# A nanobody against the small ubiquitin-related modifier of Plectus sambesii

The target was the small ubiquitin-related modifier (SUMO) of Plectus sambesii, one of a family of proteins that cells attach to other proteins to regulate them.

Target sequence: MSQSSEEVDKKPLKAINTDGPPSESKEDKSLTLKVKDQNGVELTFRYKKTATLHKLFDYYCEQMNFSAALVRFIYDGVHILAKQTPEELNLKDGDVIEVFARQDGGGRHYY

Starting nanobody (VHH) sequence: QVQLVESGGGLVQPGRSLRLSCAASGYNFNFADRAWYRQAPGKQRELVASINYRGKTKYADSVKGRFTISRDNGKNTVYLQMNSLKPEDTAVYYCNVGNFDYWGQGTQVTVSS

Predicted starting complex, target first:
């Protein structure tokens, strides 16, 4: 019985950050972002670091029944734009984005 | 908190069908894009199908014509109808809300003789 003791152990050593089930990964592709409005209502999201903030802002505005044209998104006092990404802005896990109503919200229709 | 719960996976023979469901809770995702991904052992996760909030769908070439994504906004749920299953479709299937990192535990689909 020859039992080869030398199987080539050539697994990839560098596991890419998983996009699958929730797990603590060493190279997390996502982060936790909190979005808080002027009334103190806070929603918490897991978001991809490399995705533009368009979908987060759009979703938040739809959820809160805001028009995107009627609000500003602020991180650490700085106005941030939907075309930017969390990675580009160097956002960290648990960071808070604040939402302020624009003063003249003339784009709102009936409701 | 947000939860996504996949169901409907199983072991089936080639040529058979399965329907996966993904129920979301915690937030109303009717205004977000919904998607199914799959990951086979030793492979990178791949997008299988997506549906935007207006109902426009996209499919991976490998499943086009066999799989159908749909959504039921009243139940905050997205479905994947998988027809004419092949051994190559064997994977863990995950639902996702586009660009968000919300995932369930996944549901195993195994297509084998």
């Amino acid at each position: 019985m020859s039992q080869s003791s030398e199987e080539v152990d050539k697994k990839p050593l560098k596991a890419i950050n998983t996009d699958g089930p929730p797990s603590e990964s060493k190279e997390d592709k996502s982060l936790t972002l909190k979005v808080k409005d002027q009334n103190g209502v806070e929603l918490t999201f897991r978001y991809k670091k490399t995705a533009t903030l368009h979908k987060l802002f759009d979703y938040y505005c739809e959820q809160m029944n805001f028009s995107a044209a009627l609000v500003r998104f602020i991180y650490d006092g700085v106005h941030i734009l939907a075309k930017q990404t969390p990675e580009e802005l160097n956002l960290k896990d648990g960071d808070v984005i604040e939402v302020f109503a624009r003063q003249d919200g003339g784009g709102r229709h009936y409701y | 908190q947000v939860q996504l719960v996949e169901s409907g996976g199983g072991l089936v023979q080639p040529g058979r069908s399965l329907r996966l469901s993904c129920a979301a809770s915690g937030y109303n995702f009717n205004f977000a894009d919904r998607a199914w991904y799959r990951q086979a052992p030793g492979k990178q996760r791949e997008l299988v199908a997506s549906i935007n909030y207006r109902g426009k769908t996209k499919y991976a070439d490998s499943v086009k014509g066999r799989f159908t994504i749909s959504r039921d906004n009243g139940k905050n749920t997205v479905y994947l109808q998988m027809n004419s299953l092949k051994p190559e479709d064997t994977a863990v299937y995950y639902c996702n809300v586009g660009n968000f990192d919300y995932w369930g535990q996944g549901t195993q689909v195994t297509v084998s003789s």

The site lay between a target strand, L43 to K48, and a helix carrying K55, L56, D58, Y59 and E62. It offered exposed backbone and an aromatic patch bordered by charges. All structures and binding outcomes here were predicted by computation, and none came from an assay. Residues are numbered sequentially along each chain, without an antibody numbering scheme.

Each round made several replacements in the template, meaning the best design up to that point.

## The loops facing target K55 and Y59

Round 1 made A32→I/N99→D in the starting nanobody. In CDR1, A32 had rested on target Y59. In CDR3, N99 had lain against target Y47, A51 and K55 and shared a backbone hydrogen bond with K48. Predicted binding was weaker, and the template was kept. The variant could not be placed reliably on the target, so its contacts offered no explanation.

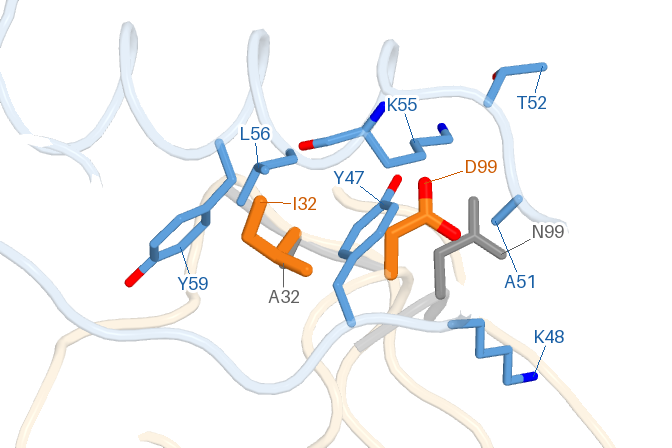
A32→I/N99→D laid onto the template's pose, with old side chains in gray, new ones in orange and target residues, including Y47, K55 and Y59, in blue. Only one of the repeated predictions is pictured each time, with dashes for its possible hydrogen bonds; some don't hold up in repeat predictions, and the text doesn't count them.

Round 2 combined the same pair with a CDR2 replacement, giving A32→I/N52→T/N99→D. Unlike the other two residues, binder N52 had made no lasting contact with the target. Binding was again predicted to be weaker than for the starting design, with no dependable pose. Threonine at this outlying position evidently did not make up for the pair.

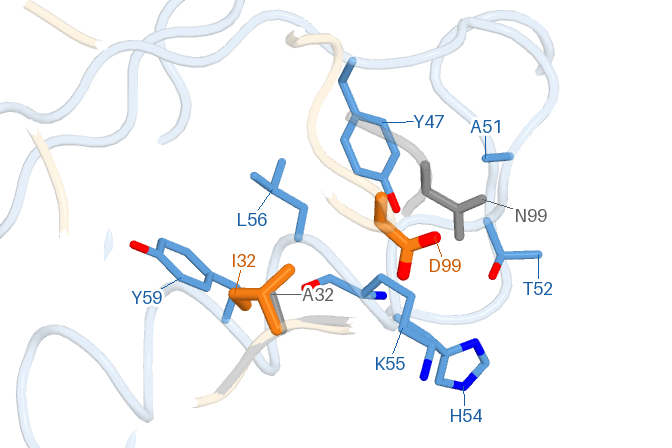
A32→I/N99→D from round 2, overlaid on the template's pose near target Y47, H54, K55 and Y59.

Round 3 tried Y27→L/F31→K/F100→W. Binder Y27 had hydrogen-bonded to the backbone of target T44 and touched F45, while binder F31 had leaned on target E62. F100 had sat among target F45, Y47, K55, L56 and Y59. The set weakened predicted binding and left the pose uncertain. Leucine lacks tyrosine's hydroxyl, and tryptophan may have been too bulky between strand and helix, though neither was tested alone.

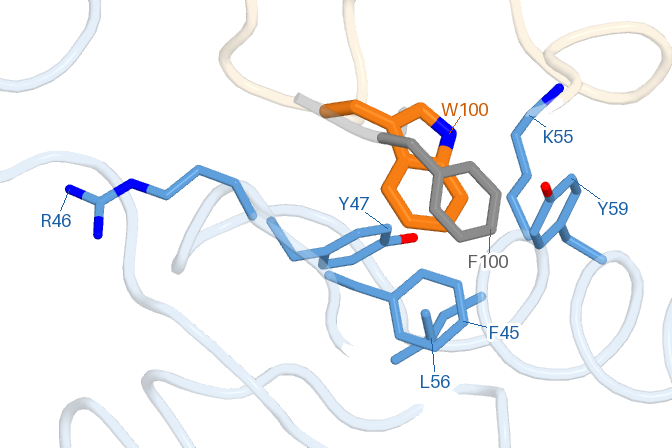
F100→W among target F45, Y47, K55, L56 and Y59.

Round 4 made A32→I/G98→V/N99→D, still in the starting design. Binder G98 had no steady contact, while A32 had touched target Y59 and N99 had met target Y47, K48, A51 and K55. Predicted binding became much stronger, and this variant became the template.

In a shifted pose, I32 packed against both target K55 and Y59. D99 kept the asparagine's contacts and added a salt bridge to K55, which V98 only grazed. Binder D33, already paired with that lysine's charge, now packed against it too. This arrangement suits lysine, whose hydrocarbon stem favors nonpolar neighbors and whose tip attracts carboxylates.

Only G98→V separated this variant from that of round 1, so valine made the difference in the presence of I32 and D99. Its slight contact hardly explained the size of the gain. Valine allows far less backbone freedom than glycine, and it may have held CDR3 in a shape that let the other replacements engage.

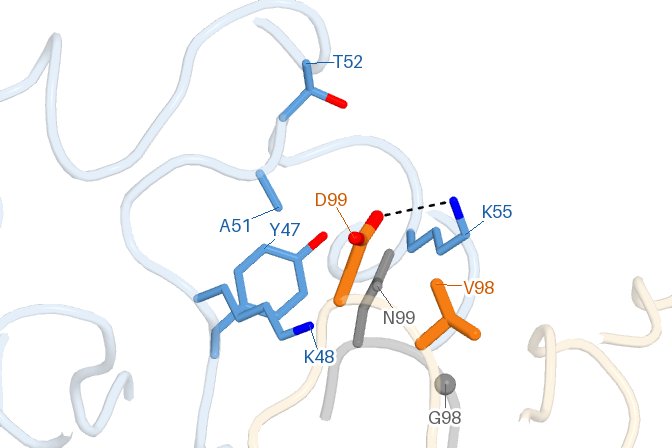
G98→V/N99→D beside target Y47, K48, A51 and K55.

## CDR3 along the target strand

Round 5 introduced D99→L/F100→E into the new template. D99 had bonded to target K48 and K55, and F100 had occupied the hydrophobic patch around target F45, Y47 and L56. The result was much weaker predicted binding. The nanobody adopted a different pose, with L99 taking over the patch and E100 forming a hydrogen bond to target S30 and a salt bridge to target R46. The loop seemed to have slipped by one residue, perhaps to avoid burying the glutamate, and position 99 no longer supplied a charge for K55.

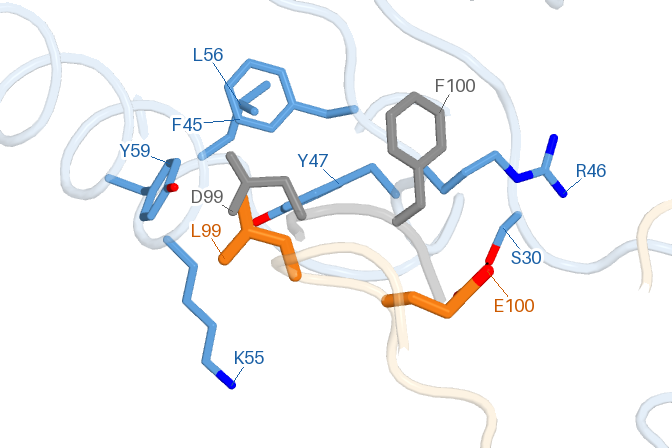
D99→L/F100→E near target S30, F45, R46, Y47 and K55, with the template laid onto the new pose.

Round 6 tested V98→K/D101→E. V98 had only brushed target K55. D101 had touched target S30 and held R46 through both a backbone hydrogen bond and a salt bridge. Predicted binding was far weaker, and no reliable pose emerged. The new lysine may have been repelled by K55, or the longer glutamate may have overshot the position that suited R46.

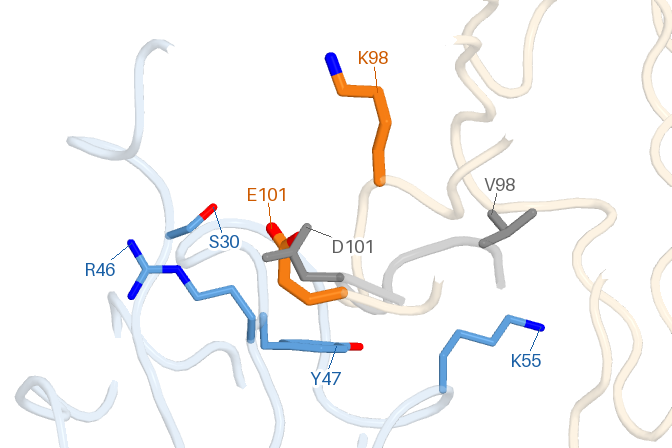
V98→K/D101→E with target S30, R46, Y47 and K55.

The replacements in round 7 were F29→Y/D101→A/Y102→V. Binder F29 had touched target Y59, and D101 had paired with target R46. Y102 had lain over target F45 and R46, hydrogen-bonding to the arginine's backbone. This variant was predicted to bind much more weakly. Its placement was unresolved, but removing both the carboxylate and the aromatic ring beside R46 was a plausible cause.

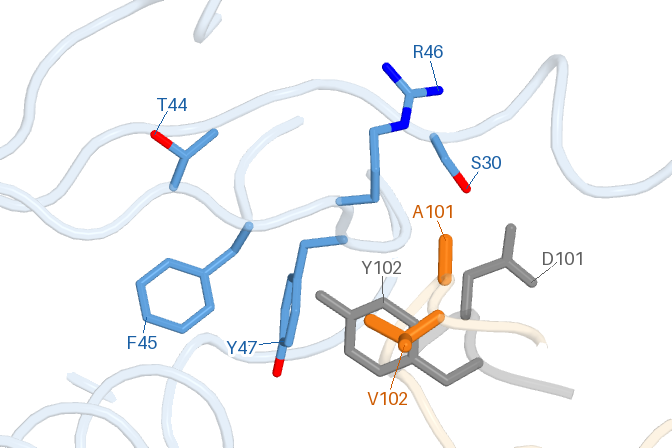
D101→A/Y102→V alongside target S30, T44, F45 and R46.

## CDR1 and its neighbors at the target helix

Round 8 made Y27→V/N28→W/I32→Y. Binder Y27 had bonded to the backbone of target T44 and packed against F45 and Y59. The backbone of N28 had hydrogen-bonded to target Y59, and I32 had spanned K55 and Y59. Predicted binding weakened sharply, with no trustworthy pose. Valine probably lacked the reach of Y27, while the new large rings may have crowded the helix.

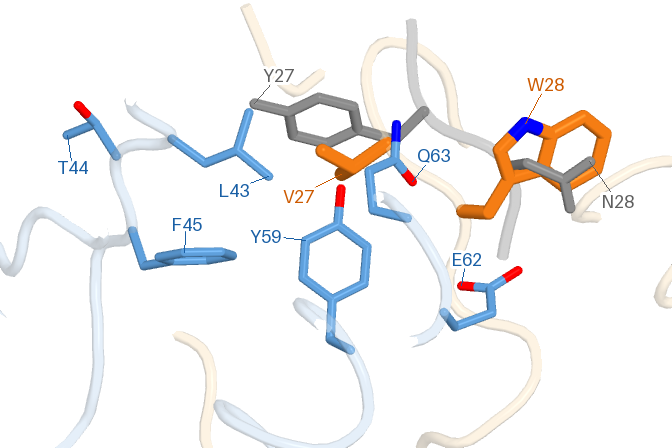
Y27→V/N28→W near target T44, F45, Y59 and E62.

Round 9 tried Y27→R/I32→V/F100→L. All three original residues had touched target Y59, with Y27 and F100 also meeting F45, and I32 and F100 meeting K55. Much weaker binding was predicted, and the new contacts could not be established. Losing two aromatic rings and shortening the isoleucine may have left the hydrophobic patch poorly covered.

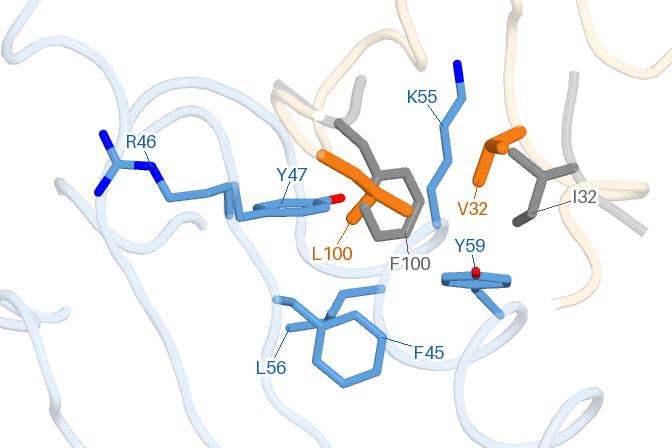
I32→V/F100→L against target F45, Y47, K55, L56 and Y59.

Round 10 paired F31→I/N52→T. Binder F31 had rested on target E62, and N52 had no regular partner. Predicted binding was stronger, and both replacements entered the template. The pose shifted, setting I31 against target D58, Y59 and E62, while binder F29 lost its contact with Y59. T52 still made no steady contact. The compact, branched isoleucine probably fitted the helix surface better than the ring had, although an indirect contribution from T52 could not be excluded.

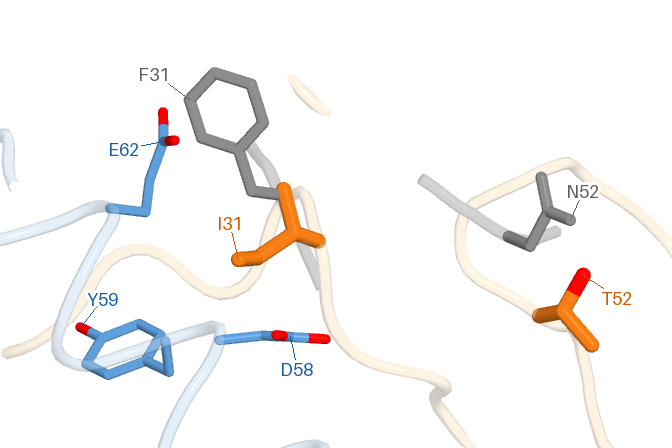
F31→I/N52→T, shown with target D58, Y59 and E62.

Round 11 introduced N28→Q/I32→L/D33→Y. N28 had bonded through its backbone to target Y59, I32 had covered target K55 and Y59, and D33 had formed a salt bridge with K55. Predicted binding came out far weaker, without a clear pose. Losing the acid beside K55 was one likely cost, and leucine's different branching may also have disturbed the packing.

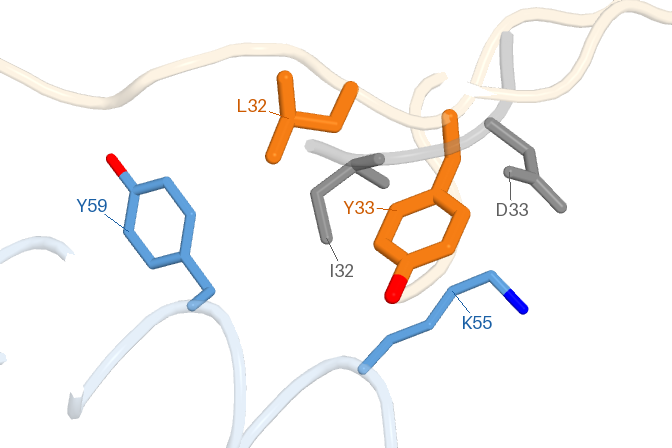
I32→L/D33→Y laid onto the template's pose beside target K55 and Y59.

## CDR2 and the rim of the interface

Round 12 made N30→S/Y53→S/K58→N, the first in CDR1 and the others in CDR2. None of these binder residues had been in steady contact with the target. Binding was predicted to be stronger, and all three replacements were carried forward. The new side chains made no lasting contacts either, but the pose shifted and binder N96 gained a hydrogen bond to target K48. Direct contacts at the replaced positions thus did not explain the gain. A change in loop shape was possible, and no single replacement could be credited.

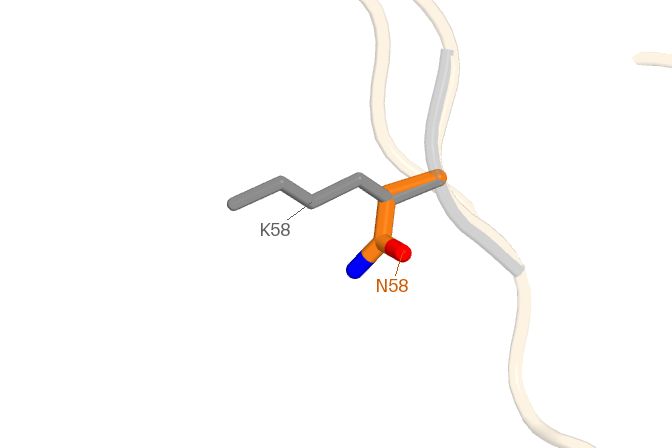
Binder K58→N, with the previous template laid onto the new pose and no target residue near enough to draw.

Round 13 tested I31→S/Y102→W. I31 had packed against target Y59 and E62, while Y102 had lain on target R46 and bonded to its backbone. The pair made predicted binding much weaker. In a shifted pose, S31 only skimmed target K55, and W102 met target A15, I16 and Y59. Binder V2 reached Y59 as well, Y27 left target T44 and F45 for E62, and N28 lost its bond to Y59. The new packing apparently could not compensate for the hydrogen bonds lost on both strand and helix.

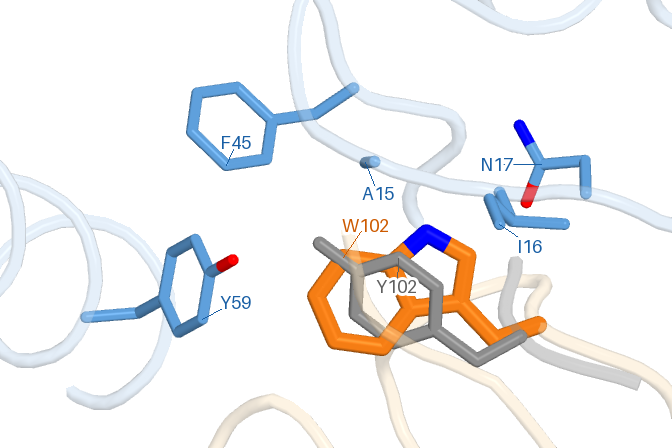
Y102→W near target A15, I16, F45 and Y59, with the template laid onto the new pose.

## The hydrophobic patch between strand and helix

Round 14 made N28→W/F100→D/Y102→D. In this template, F100 had nestled among target F45, Y47, K55 and L56, N28 had bonded to target Y59, and Y102 had rested on target R46. Predicted binding was far weaker, and the variant had no well-defined placement. Although the site carried positive charges, aspartate at position 100 would probably have had to shed water to sit against a largely nonpolar surface.

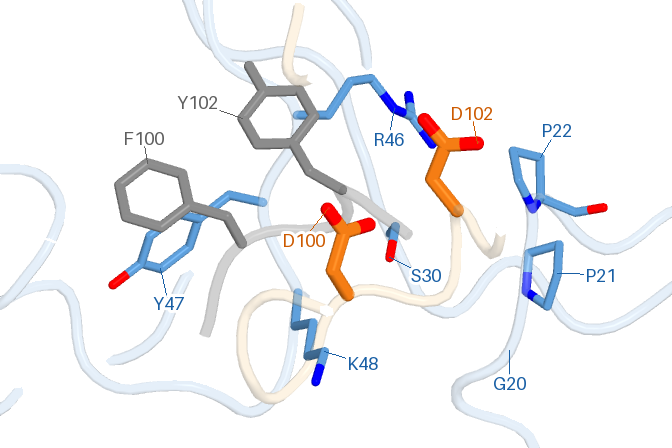
F100→D/Y102→D overlaid on the template's pose near target P21, S30, R46, Y47 and K48.

Round 15 tried Y27→F/F100→I/Y102→W. The binder's tyrosines had hydrogen-bonded to the target backbone, Y27 at T44 and Y102 at R46, and F100 had filled the patch. Binding was predicted to weaken greatly, with no credible pose. Hydrophobic character alone seemed insufficient, since these replacements removed both hydroxyls and exchanged a flat ring for a branched side chain.

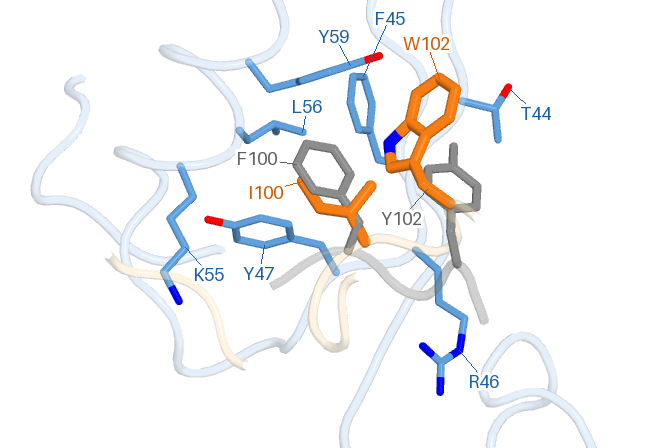
F100→I/Y102→W with target T44, F45, R46, Y47 and L56.

Round 16 introduced F100→A/Y102→A, replacing the ring that had sat against target F45, Y47, K55 and L56 and the ring that had covered target R46. Predicted binding fell far below the template's, and the pose was uncertain. Methyl groups could hardly cover the same surface, which suggested that at least one of these rings was important.

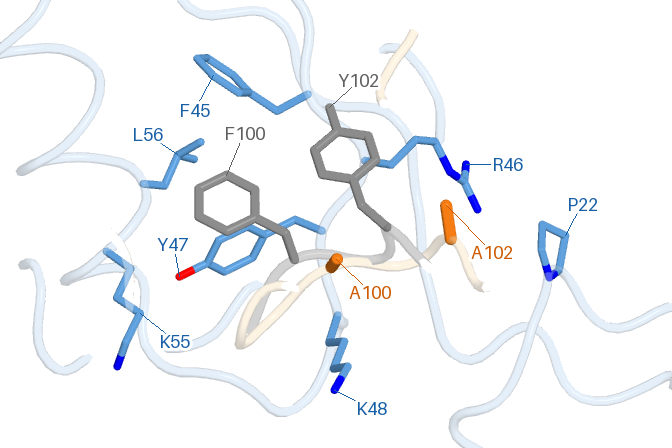
F100→A/Y102→A laid onto the template's pose beside target F45, R46, Y47, K55 and L56.

Round 17 made N28→F/D33→T/F100→M. N28 had bonded to target Y59, D33 had paired with target K55, and F100 had occupied the neighboring patch. The variant had much weaker predicted binding and could not be positioned with confidence. Threonine could not preserve the salt bridge, and flexible methionine may have been a poor substitute for a rigid ring.

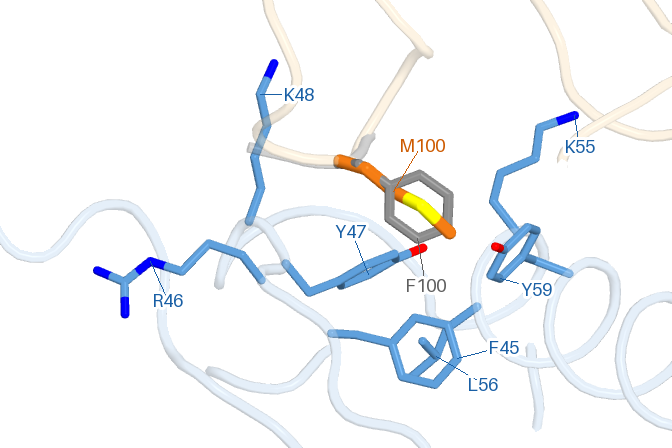
F100→M among target F45, Y47, K55, L56 and Y59.

## The whole interface

The best design was the template from round 12, carrying N30→S/F31→I/A32→I/N52→T/Y53→S/K58→N/G98→V/N99→D. Its predicted binding was much stronger than that of the starting nanobody, and its interface was modelled with confidence.

Final sequence: QVQLVESGGGLVQPGRSLRLSCAASGYNFSIIDRAWYRQAPGKQRELVASITSRGKTNYADSVKGRFTISRDNGKNTVYLQMNSLKPEDTAVYYCNVVDFDYWGQGTQVTVSS

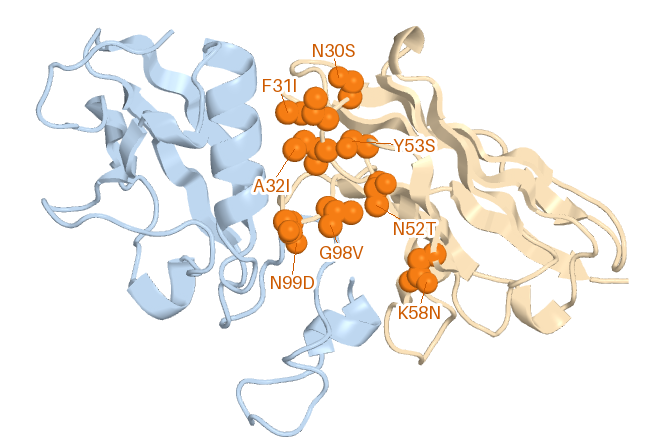
The final complex, with the target in pale blue, the nanobody in pale orange and side chains that differ from the start as orange spheres.

The predictions favored a CDR3 that paired with the target strand, through the backbone of binder D99 at K48 and of D101 at R46. Between them, F100 filled the patch formed by target F45, Y47, K55 and L56. The short acid of D101 and the ring of Y102 engaged target R46, while the hydroxyls of binder Y27 and Y102 were available to bond with the target's exposed backbone.

On the helix, the favored design surrounded target K55 with acids at binder positions 33 and 99 and branched nonpolar side chains at 32 and 98. I32 and D99 helped only when accompanied by V98. Isoleucine at position 31 appeared to suit target Y59 and E62, and the noncontacting binder positions 30, 52, 53 and 58 accepted small polar residues.

The predictions disfavored every set that replaced binder Y27, N28, D33, F100, D101 or Y102, even with similar chemistry, although these grouped replacements did not establish each position's individual cost. On that evidence, a design should keep the aromatic residues and the acids facing target R46 and K55, and avoid a charge in the hydrophobic patch, a lysine beside K55, or tryptophan at binder positions 28, 100 and 102.